# A minibinder for a Bacteroidota polyketide cyclase

The target is a polyketide cyclase from a Bacteroidota bacterium, possibly a single domain of it.

Target sequence: MKKDINQKWFFDHTPDKVWDYLTDPKLIAEWLMESDFQPVVGHEFKFTGSGDNCIYDGIAYCKVLDVDPFKHVSYSWRTGPGNGVITVHSVVSWTLTAKDNGTELELSHTGFTDIKDADAHREGWTQLGERFVNRLNEVYQNETTNT

Starting binder, 94 residues: GPYFFGGSILWLYYKGLLTLAEIGEELLKIVDAAGDDAKFFNKLLNHLEALAAEVDNPEVSKRVKELKKMKDPGSKESRKKMKEILELIIKINQ

In silico complex, binder last:
């Protein structure tokens, strides 16, 4: 059983374009969640989704950890059932690599202590990652990398 | 918009992430997490209603209706009743 989440996606766009979809709240909201993200180390922000399954209320409480423009961004990712209760502490890390006139994007989501939390977050990333890839790319289903 | 964690407690069940009993266990762990906060309790009650509907058991449904009629959401008594219902759900679905 794996508690770490590692996924790779390929985009037919330059790192500049993909970076904007990771760091501009308007573009992030098109595929992930509404947020007050800023690419500034130490900035505290939230991702706010519209769903709530009670174990996770749809809010991720975050703090920016590392920023290397067009290459890497990471932040803490704390989730729970709501009302300020935090039951999961983790870290999301995005790494961009220019490849073949496009961009390979790596997601690393680590720090889970319970496999159920990792599995639930993996499902969320898989669903929204497909939306992200489909939104920015022409369909190339045979080259989409999942799990 | 999109639902990172799904739109209901049943998302966990439909995706095969948790069984109905395991969902009951997770809810049971958090009944007291916000003390006597009525808003948090009422949110849990909405989720309990969805879970109870999927379980589809007359005794569970009856007890959920009784809990909804109590005037003191988030009280010790209300949380105790909720825990008893969750324990019944867990037992039925093991």
């Amino acid at each position: 059983m794996k508690k770490d989440i590692n996924q790779k996606w390929f985009f037919d766009h330059t790192p500049d374009k993909v970076w904007d979809y990771l760091t501009d709240p308007k573009l992030i909201a098109e595929w992930l969640m509404e947020s007050d993200f800023q690419p500034v180390v130490g900035h505290e922000f939230k991702f706010t989704g519209s769903g709530d399954n009670c174990i996770y209320d749809g809010i991720a409480y975050c703090k920016v950890l590392d920023v290397d423009p067009f290459k890497h961004v990471s932040y803490s990712w704390r989730t729970g059932p709501g009302n300020g209760v935090i039951t999961v502490h983790s870290v999301v890390s995005w790494t961009l690599t220019a490849k073949d006139n496009g961009t390979e994007l790596e997601l690393s989501h680590t720090g889970f202590t319970d496999i159920k939390d990792a599995d639930a977050h993996r499902e969320g990333w898989t669903q929204l990652g497909e939306r992200f890839v489909n939104r920015l790319n022409e369909v190339y289903q045979n080259e989409t990398t999942n799990t | 918009g999109p639902y990172f964690f799904g739109g209901s407690i049943l998302w966990l069940y439909y995706k095969g992430l948790l069984t109905l009993a395991e969902i009951g266990e997770e809810l049971l762990k958090i009944v007291d997490a916000a003390g006597d906060d009525a808003k948090f309790f009422n949110k849990l009650l909405n989720h309990l209603e969805a879970l109870a509907a999927e379980v589809d058991n007359p005794e569970v449904s009856k007890r959920v209706k009784e809990l909804k009629k109590m005037k003191d959401p988030g009280s010790k008594e209300s949380r105790k009743k909720m825990k008893e219902i969750l324990e019944l759900i867990i037992k039925i679905n093991q």

All structures and binding outcomes here are predictions from modeled complexes, not measurements.

## The N-terminal loop and the helices that follow

With P to L at position 2 and L to S at position 12, the variant is predicted to fall far behind the parent sequence, meaning the best design so far. In the parent, binder P2 rests against target L128 and R131, while L12 in helix 1 lies on target N53 and I55. The variant has no reliable placement on the target. Losing proline's rigidity or leucine's nonpolar surface could be responsible.

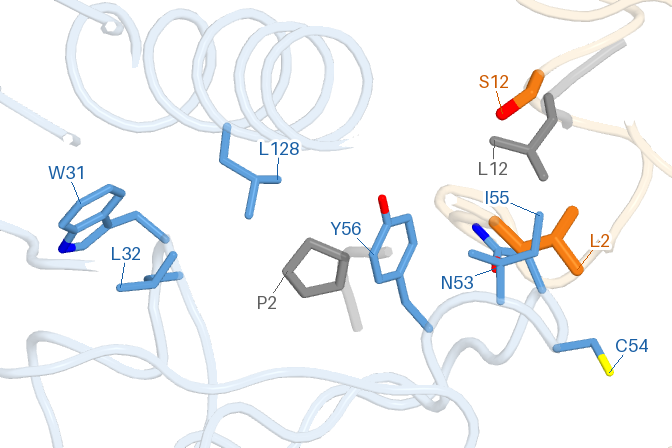
P to L at position 2 and L to S at position 12, overlaid on the earlier pose near target L128, N53 and I55, with old side chains gray, new ones orange and target residues blue. Dashes in these pictures mark polar contacts in a single prediction; the discussion ignores those that don't recur across predictions.

Carrying F to L at position 5, K to F at position 43 and L to S at position 44, the binder is predicted to be much weaker than the parent. Binder F5 normally lies against target Y56, T79 and H121. In helix 3, K43 forms a salt bridge with target D52 and a hydrogen bond to the P81 backbone, and L44 touches target C54. An aromatic ring, a charge and a nonpolar side chain disappear together, so the model's failure to settle on a pose cannot be traced to one.

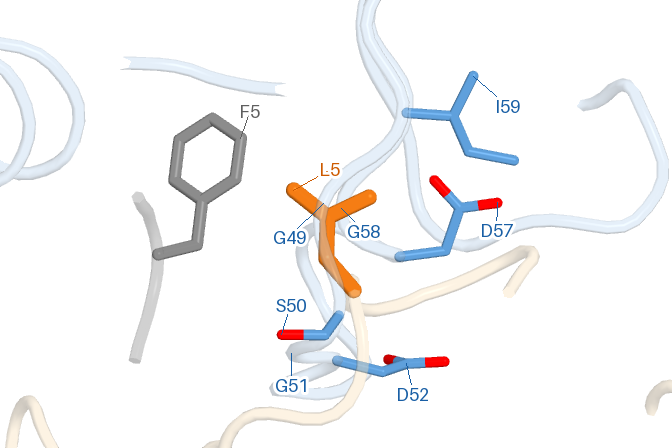
F to L at position 5, overlaid on the earlier pose near target S50, G51, D52 and I59.

Computationally, the variant with L to I at position 17 binds better than the parent. This loop residue sits against a target helix, where leucine touches D119, A120 and E123. Isoleucine keeps only the first two, and binder L12 loses target N53, so the contacts do not explain the gain. I17 is carried forward.

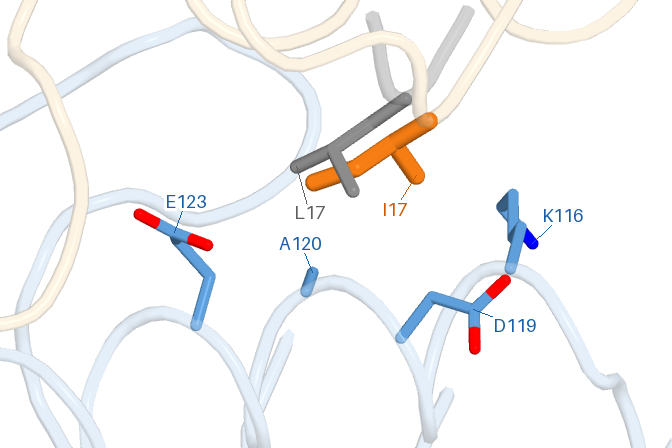
L to I at position 17, beside target K116, D119, A120 and E123.

When F to Q at position 5, S to L at position 8 and F to I at position 40 are applied, binding is expected to weaken sharply. Binder F5, now modeled against target Y56, A120 and H121, gives way to a glutamine that only grazes target S50 and G51. L8 makes no lasting contact, where serine brushed target D52 and N53. I40 keeps target P81 and N83 and adds V85. Loss of the ring at position 5 is the likeliest cause, though it is not isolated.

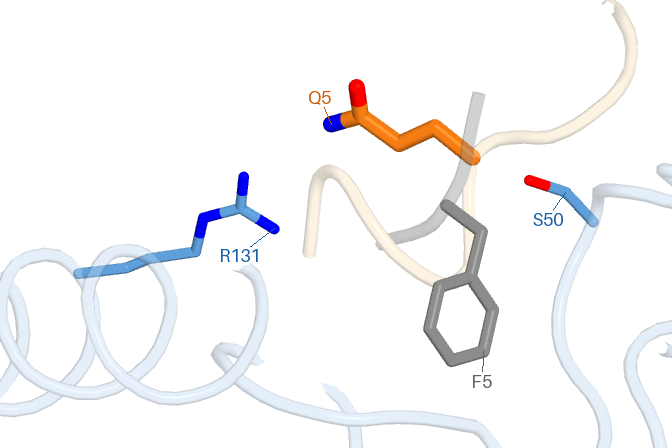
F to Q at position 5, with the old binder overlaid on the new pose, near target S50 and R131.

After G to M at position 6, the binder is predicted to hold far more loosely. The backbone of G6 hydrogen bonds to target N53, whereas the methionine variant finds no dependable pose. Glycine needs little room and allows backbone angles that other residues resist, and this loop may rely on either property.

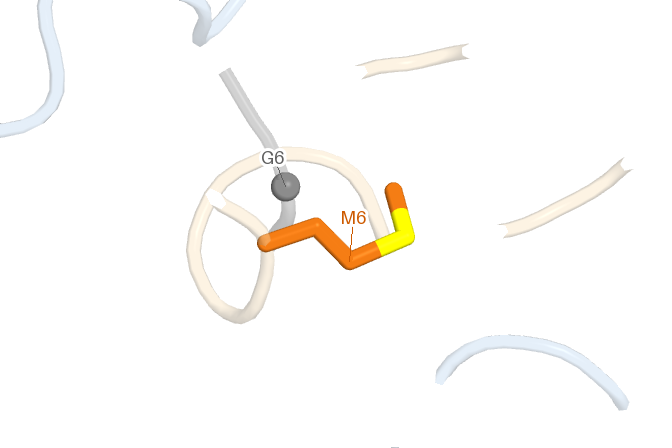
G to M at position 6, with no target residue near enough to be drawn.

## Contacts along the target's loops

If D to H at position 37 and K to R at position 43 go in, the parent remains much the better binder in the prediction. Binder D37, in the loop before helix 3, only skims target N83, while K43 engages target D52 and the P81 backbone. The variant cannot be placed with confidence, even though arginine keeps the positive charge. Its bulkier head may fit poorly, or the histidine may disturb the loop.

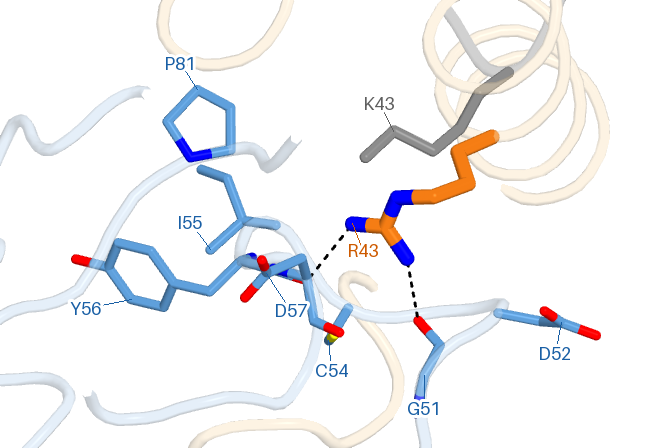
K to R at position 43, near target D52, C54 and P81.

With I to A at position 9, F to M at position 40 and L to K at position 44, the binder is expected to be weaker than the parent. Binder I9 in helix 1 leans on target I55, which alanine scarcely reaches. M40 loses target P81 and only brushes N83, and K44 gives up leucine's contact with target C54. Binder K43 also loses its hydrogen bond to target P81. Thinner nonpolar packing at all three sites plausibly explains the decline.

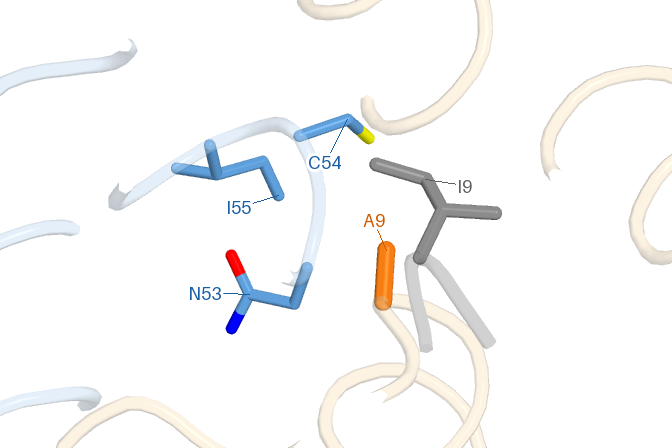
I to A at position 9, beside target N53, C54 and I55.

In the calculation, F to Y at position 5 leaves the variant binding far less well than the parent. A single added hydroxyl, on the ring that lies against target Y56, A120 and H121, is enough to leave the pose unresolved. I infer that this site has little room, or no suitable partner, for a polar tip.

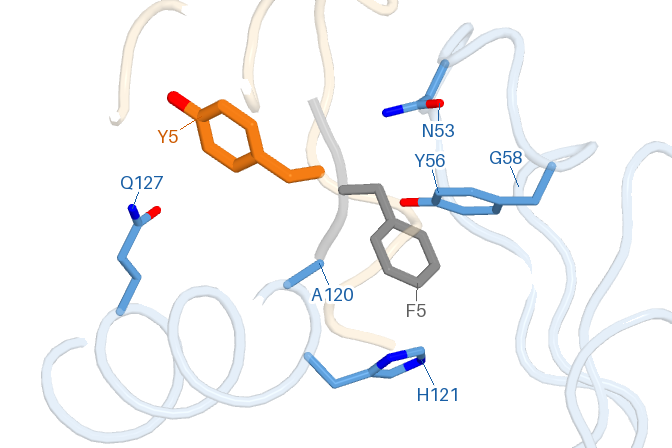
F to Y at position 5, near target Y56, A120 and H121.

When L to I at position 27, F to Y at position 40 and H to Q at position 47 are applied, the association should strengthen, according to the model. Binder Y40 stays against target N83 and hydrogen bonds to the P81 backbone, a bond that binder K43 gives up along with its packing on target D52. Q47 keeps target N53 and C54 but lacks histidine's bond to the D52 backbone. I27 in helix 2 leaves target C54 and only grazes I55. The tyrosine hydroxyl is an appealing explanation, since here it has a polar partner, but no variant tests it alone. All three mutations join the parent.

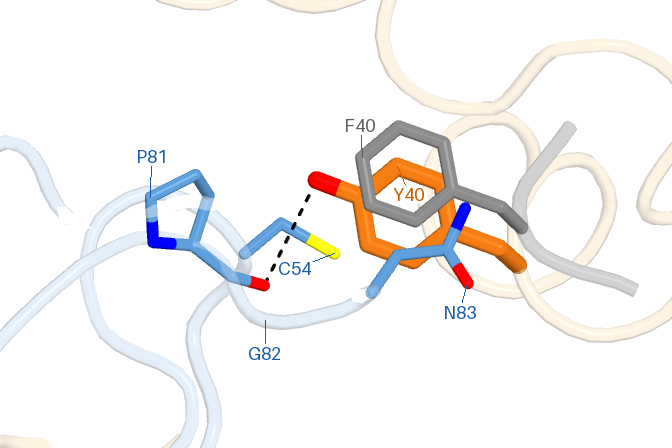
F to Y at position 40, beside target P81, G82 and N83.

## Helix 2 and the binder's N-terminus

After P to V at position 2, A to P at position 34 and Q to Y at position 47, predicted binding is far looser. The binder shifts on the target. V2 leaves target L128 and R131 for Y56, K116 and D117, while binder Y3 loses target S50 and G51, and F4 loses target L32. P34, which can also strain helix 2, lacks alanine's backbone hydrogen bond to target N83. Y47 bonds to the backbone of target D52 and C54, but the new contacts evidently do not compensate for the displaced loop.

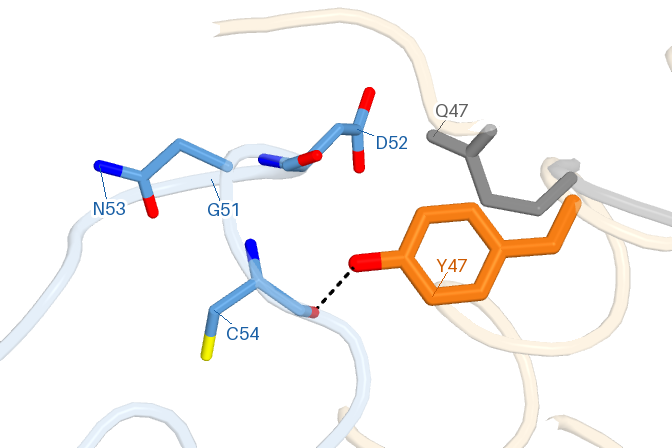
Q to Y at position 47, with the old binder overlaid on the new pose, near target D52, N53 and C54.

If F to M at position 5, E to D at position 26 and D to K at position 37 are made, the parent is predicted to stay far ahead. No trustworthy pose emerges. Methionine removes the ring from target Y56, A120 and H121. Binder E26 in helix 2 touches target I55 and pairs with K116, which the shorter aspartate may struggle to reach. Position 37 had little contact to lose, but its charge reverses. Any of these could contribute.

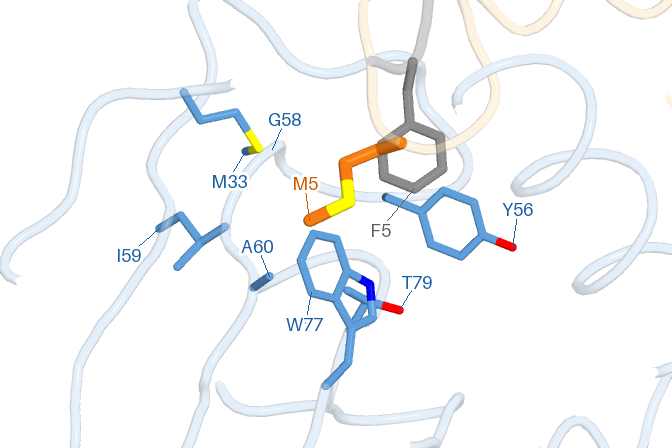
F to M at position 5, near target M33, Y56, W77 and T79.

Carrying G to H at position 7 and A to D at position 34, the binder is modeled as much weaker than the parent. H7 skims target D52 and N53 much as glycine does, and D34 touches target N83 but loses the backbone hydrogen bond. These modest changes hardly explain so large a drop. The loop may need glycine's flexibility at position 7 too.

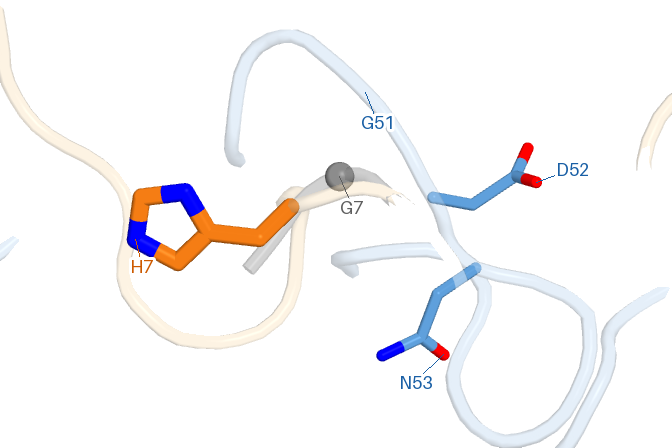
G to H at position 7, beside target G51, D52 and N53.

Computationally, G to P at position 1 with A to L at position 33 improves on the parent's binding. Position 1 only brushes target R131 either way. Near the end of helix 2, A33 scarcely reaches target N83 and V85, whereas L33 settles against P81 and V85 and makes a backbone hydrogen bond to N83. Binder F4 and F5 lose backbone bonds to target S50, but the added nonpolar packing may outweigh that. Both mutations are kept, their separate contributions unknown.

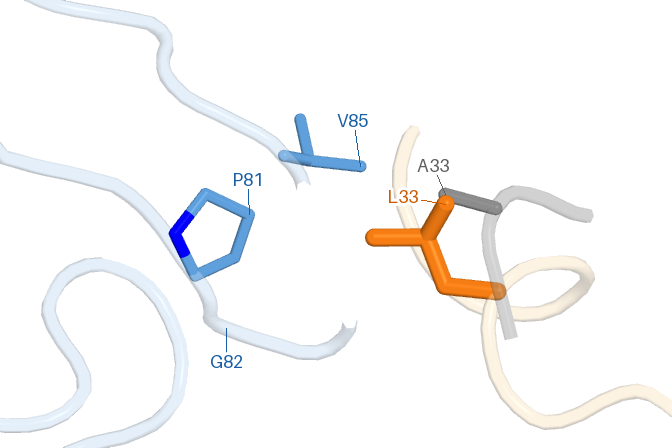
A to L at position 33, beside target P81, G82 and V85.

## The hydrophobic patch and its polar surroundings

When F to M at position 4, E to K at position 26 and D to I at position 37 are applied, the modeled interaction weakens. Binder F4 nestles among target L32, M33, W77, H121, G124, W125 and L128. Methionine keeps all but L32, though a flexible chain probably fills this largely hydrophobic site less well than a ring. K26 trades the salt bridge to target K116 for bridges to D114 and D117, and I37 makes no lasting contact. Binder W11 also loses target A120, so the cost may be spread across several sites.

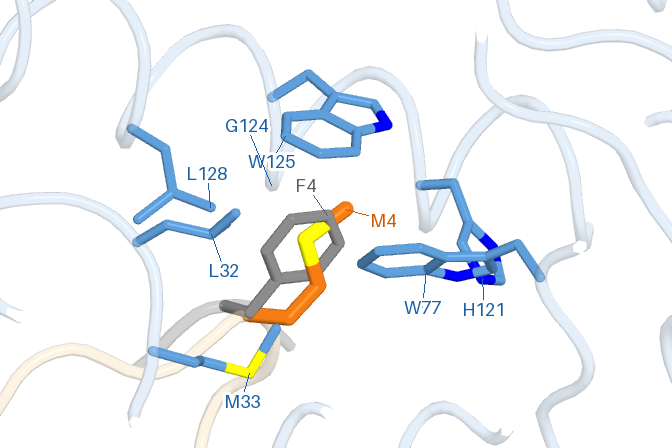
F to M at position 4, among target L32, M33, W77, H121, W125 and L128.

After K to D at position 15, the binder is expected to hold more loosely. K15 in helix 1 forms a salt bridge with target E123, and aspartate instead puts two negative charges side by side. Binder L12, I17 and Y40 each lose a contact as well. Because this mutation stands alone, it is good evidence that charge matters here.

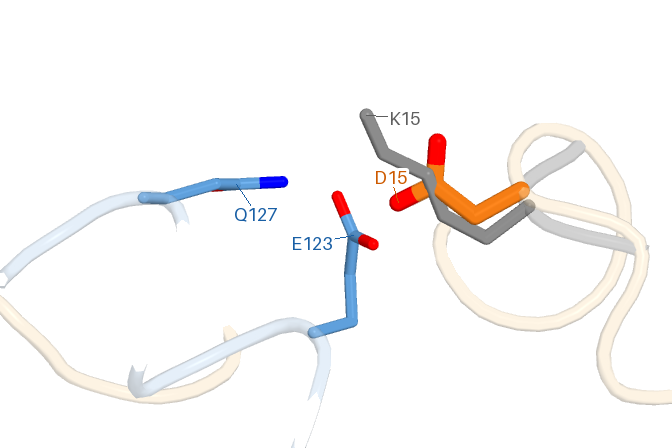
K to D at position 15, near target E123 and Q127.

If G to A at position 6 and I to S at position 9 are introduced, the parent is predicted to be the better binder by a wide margin. Binder A6 loses the backbone bond to target N53. S9 hydrogen bonds to the backbone of target C54 but abandons I55. Binder F4 loses target L32, F5 loses target A120, and the salt bridge from E26 to target K116 breaks. This fits the earlier losses at positions 6 and 9, without separating them.

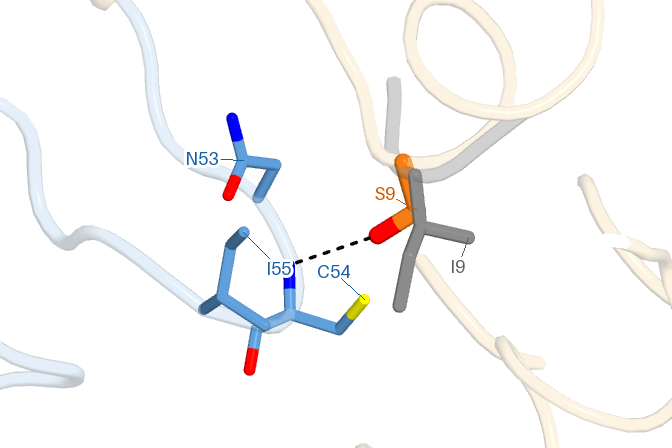
I to S at position 9, beside target N53, C54 and I55.

## The assembled interface

The best design overall carries P1, I17, I27, L33, Y40 and Q47. It is predicted to bind far better than the starting binder, with a confidently modeled interface.

Final sequence: PPYFFGGSILWLYYKGILTLAEIGEEILKIVDLAGDDAKYFNKLLNQLEALAAEVDNPEVSKRVKELKKMKDPGSKESRKKMKEILELIIKINQ

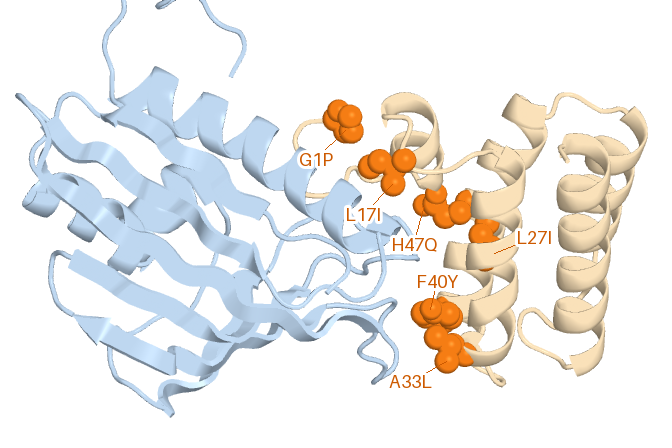
The final complex, with the target pale blue, the binder pale orange and side chains that differ from the start shown as orange spheres.

The predictions favor an N-terminal loop that sets two phenylalanines against the target: F4 in the patch around W77 and W125, and F5 against Y56, A120 and H121. Every variant that replaces F5 fares much worse, even tyrosine alone. So does every variant that replaces G6, whose backbone meets target N53, or P2 or G7, although those two change only alongside other mutations.

Along the target's loops, the models favor nonpolar bulk: binder I9 and L12 on target I55, I30 and L44 on target C54, and L33 on target P81 and V85. Binder Y40 adds a hydrogen bond to the target P81 backbone. Against target D119 and A120, isoleucine is preferred to leucine at binder position 17.

The favored charges are complementary, with binder K15 facing target E123, E26 facing K116, and K43 facing D52. Only the first is tested alone. The predictions argue against an acid opposite target E123, against small or polar replacements for the nonpolar contacts on the target's I55 and C54, and against added bulk at the binder's glycines 6 and 7.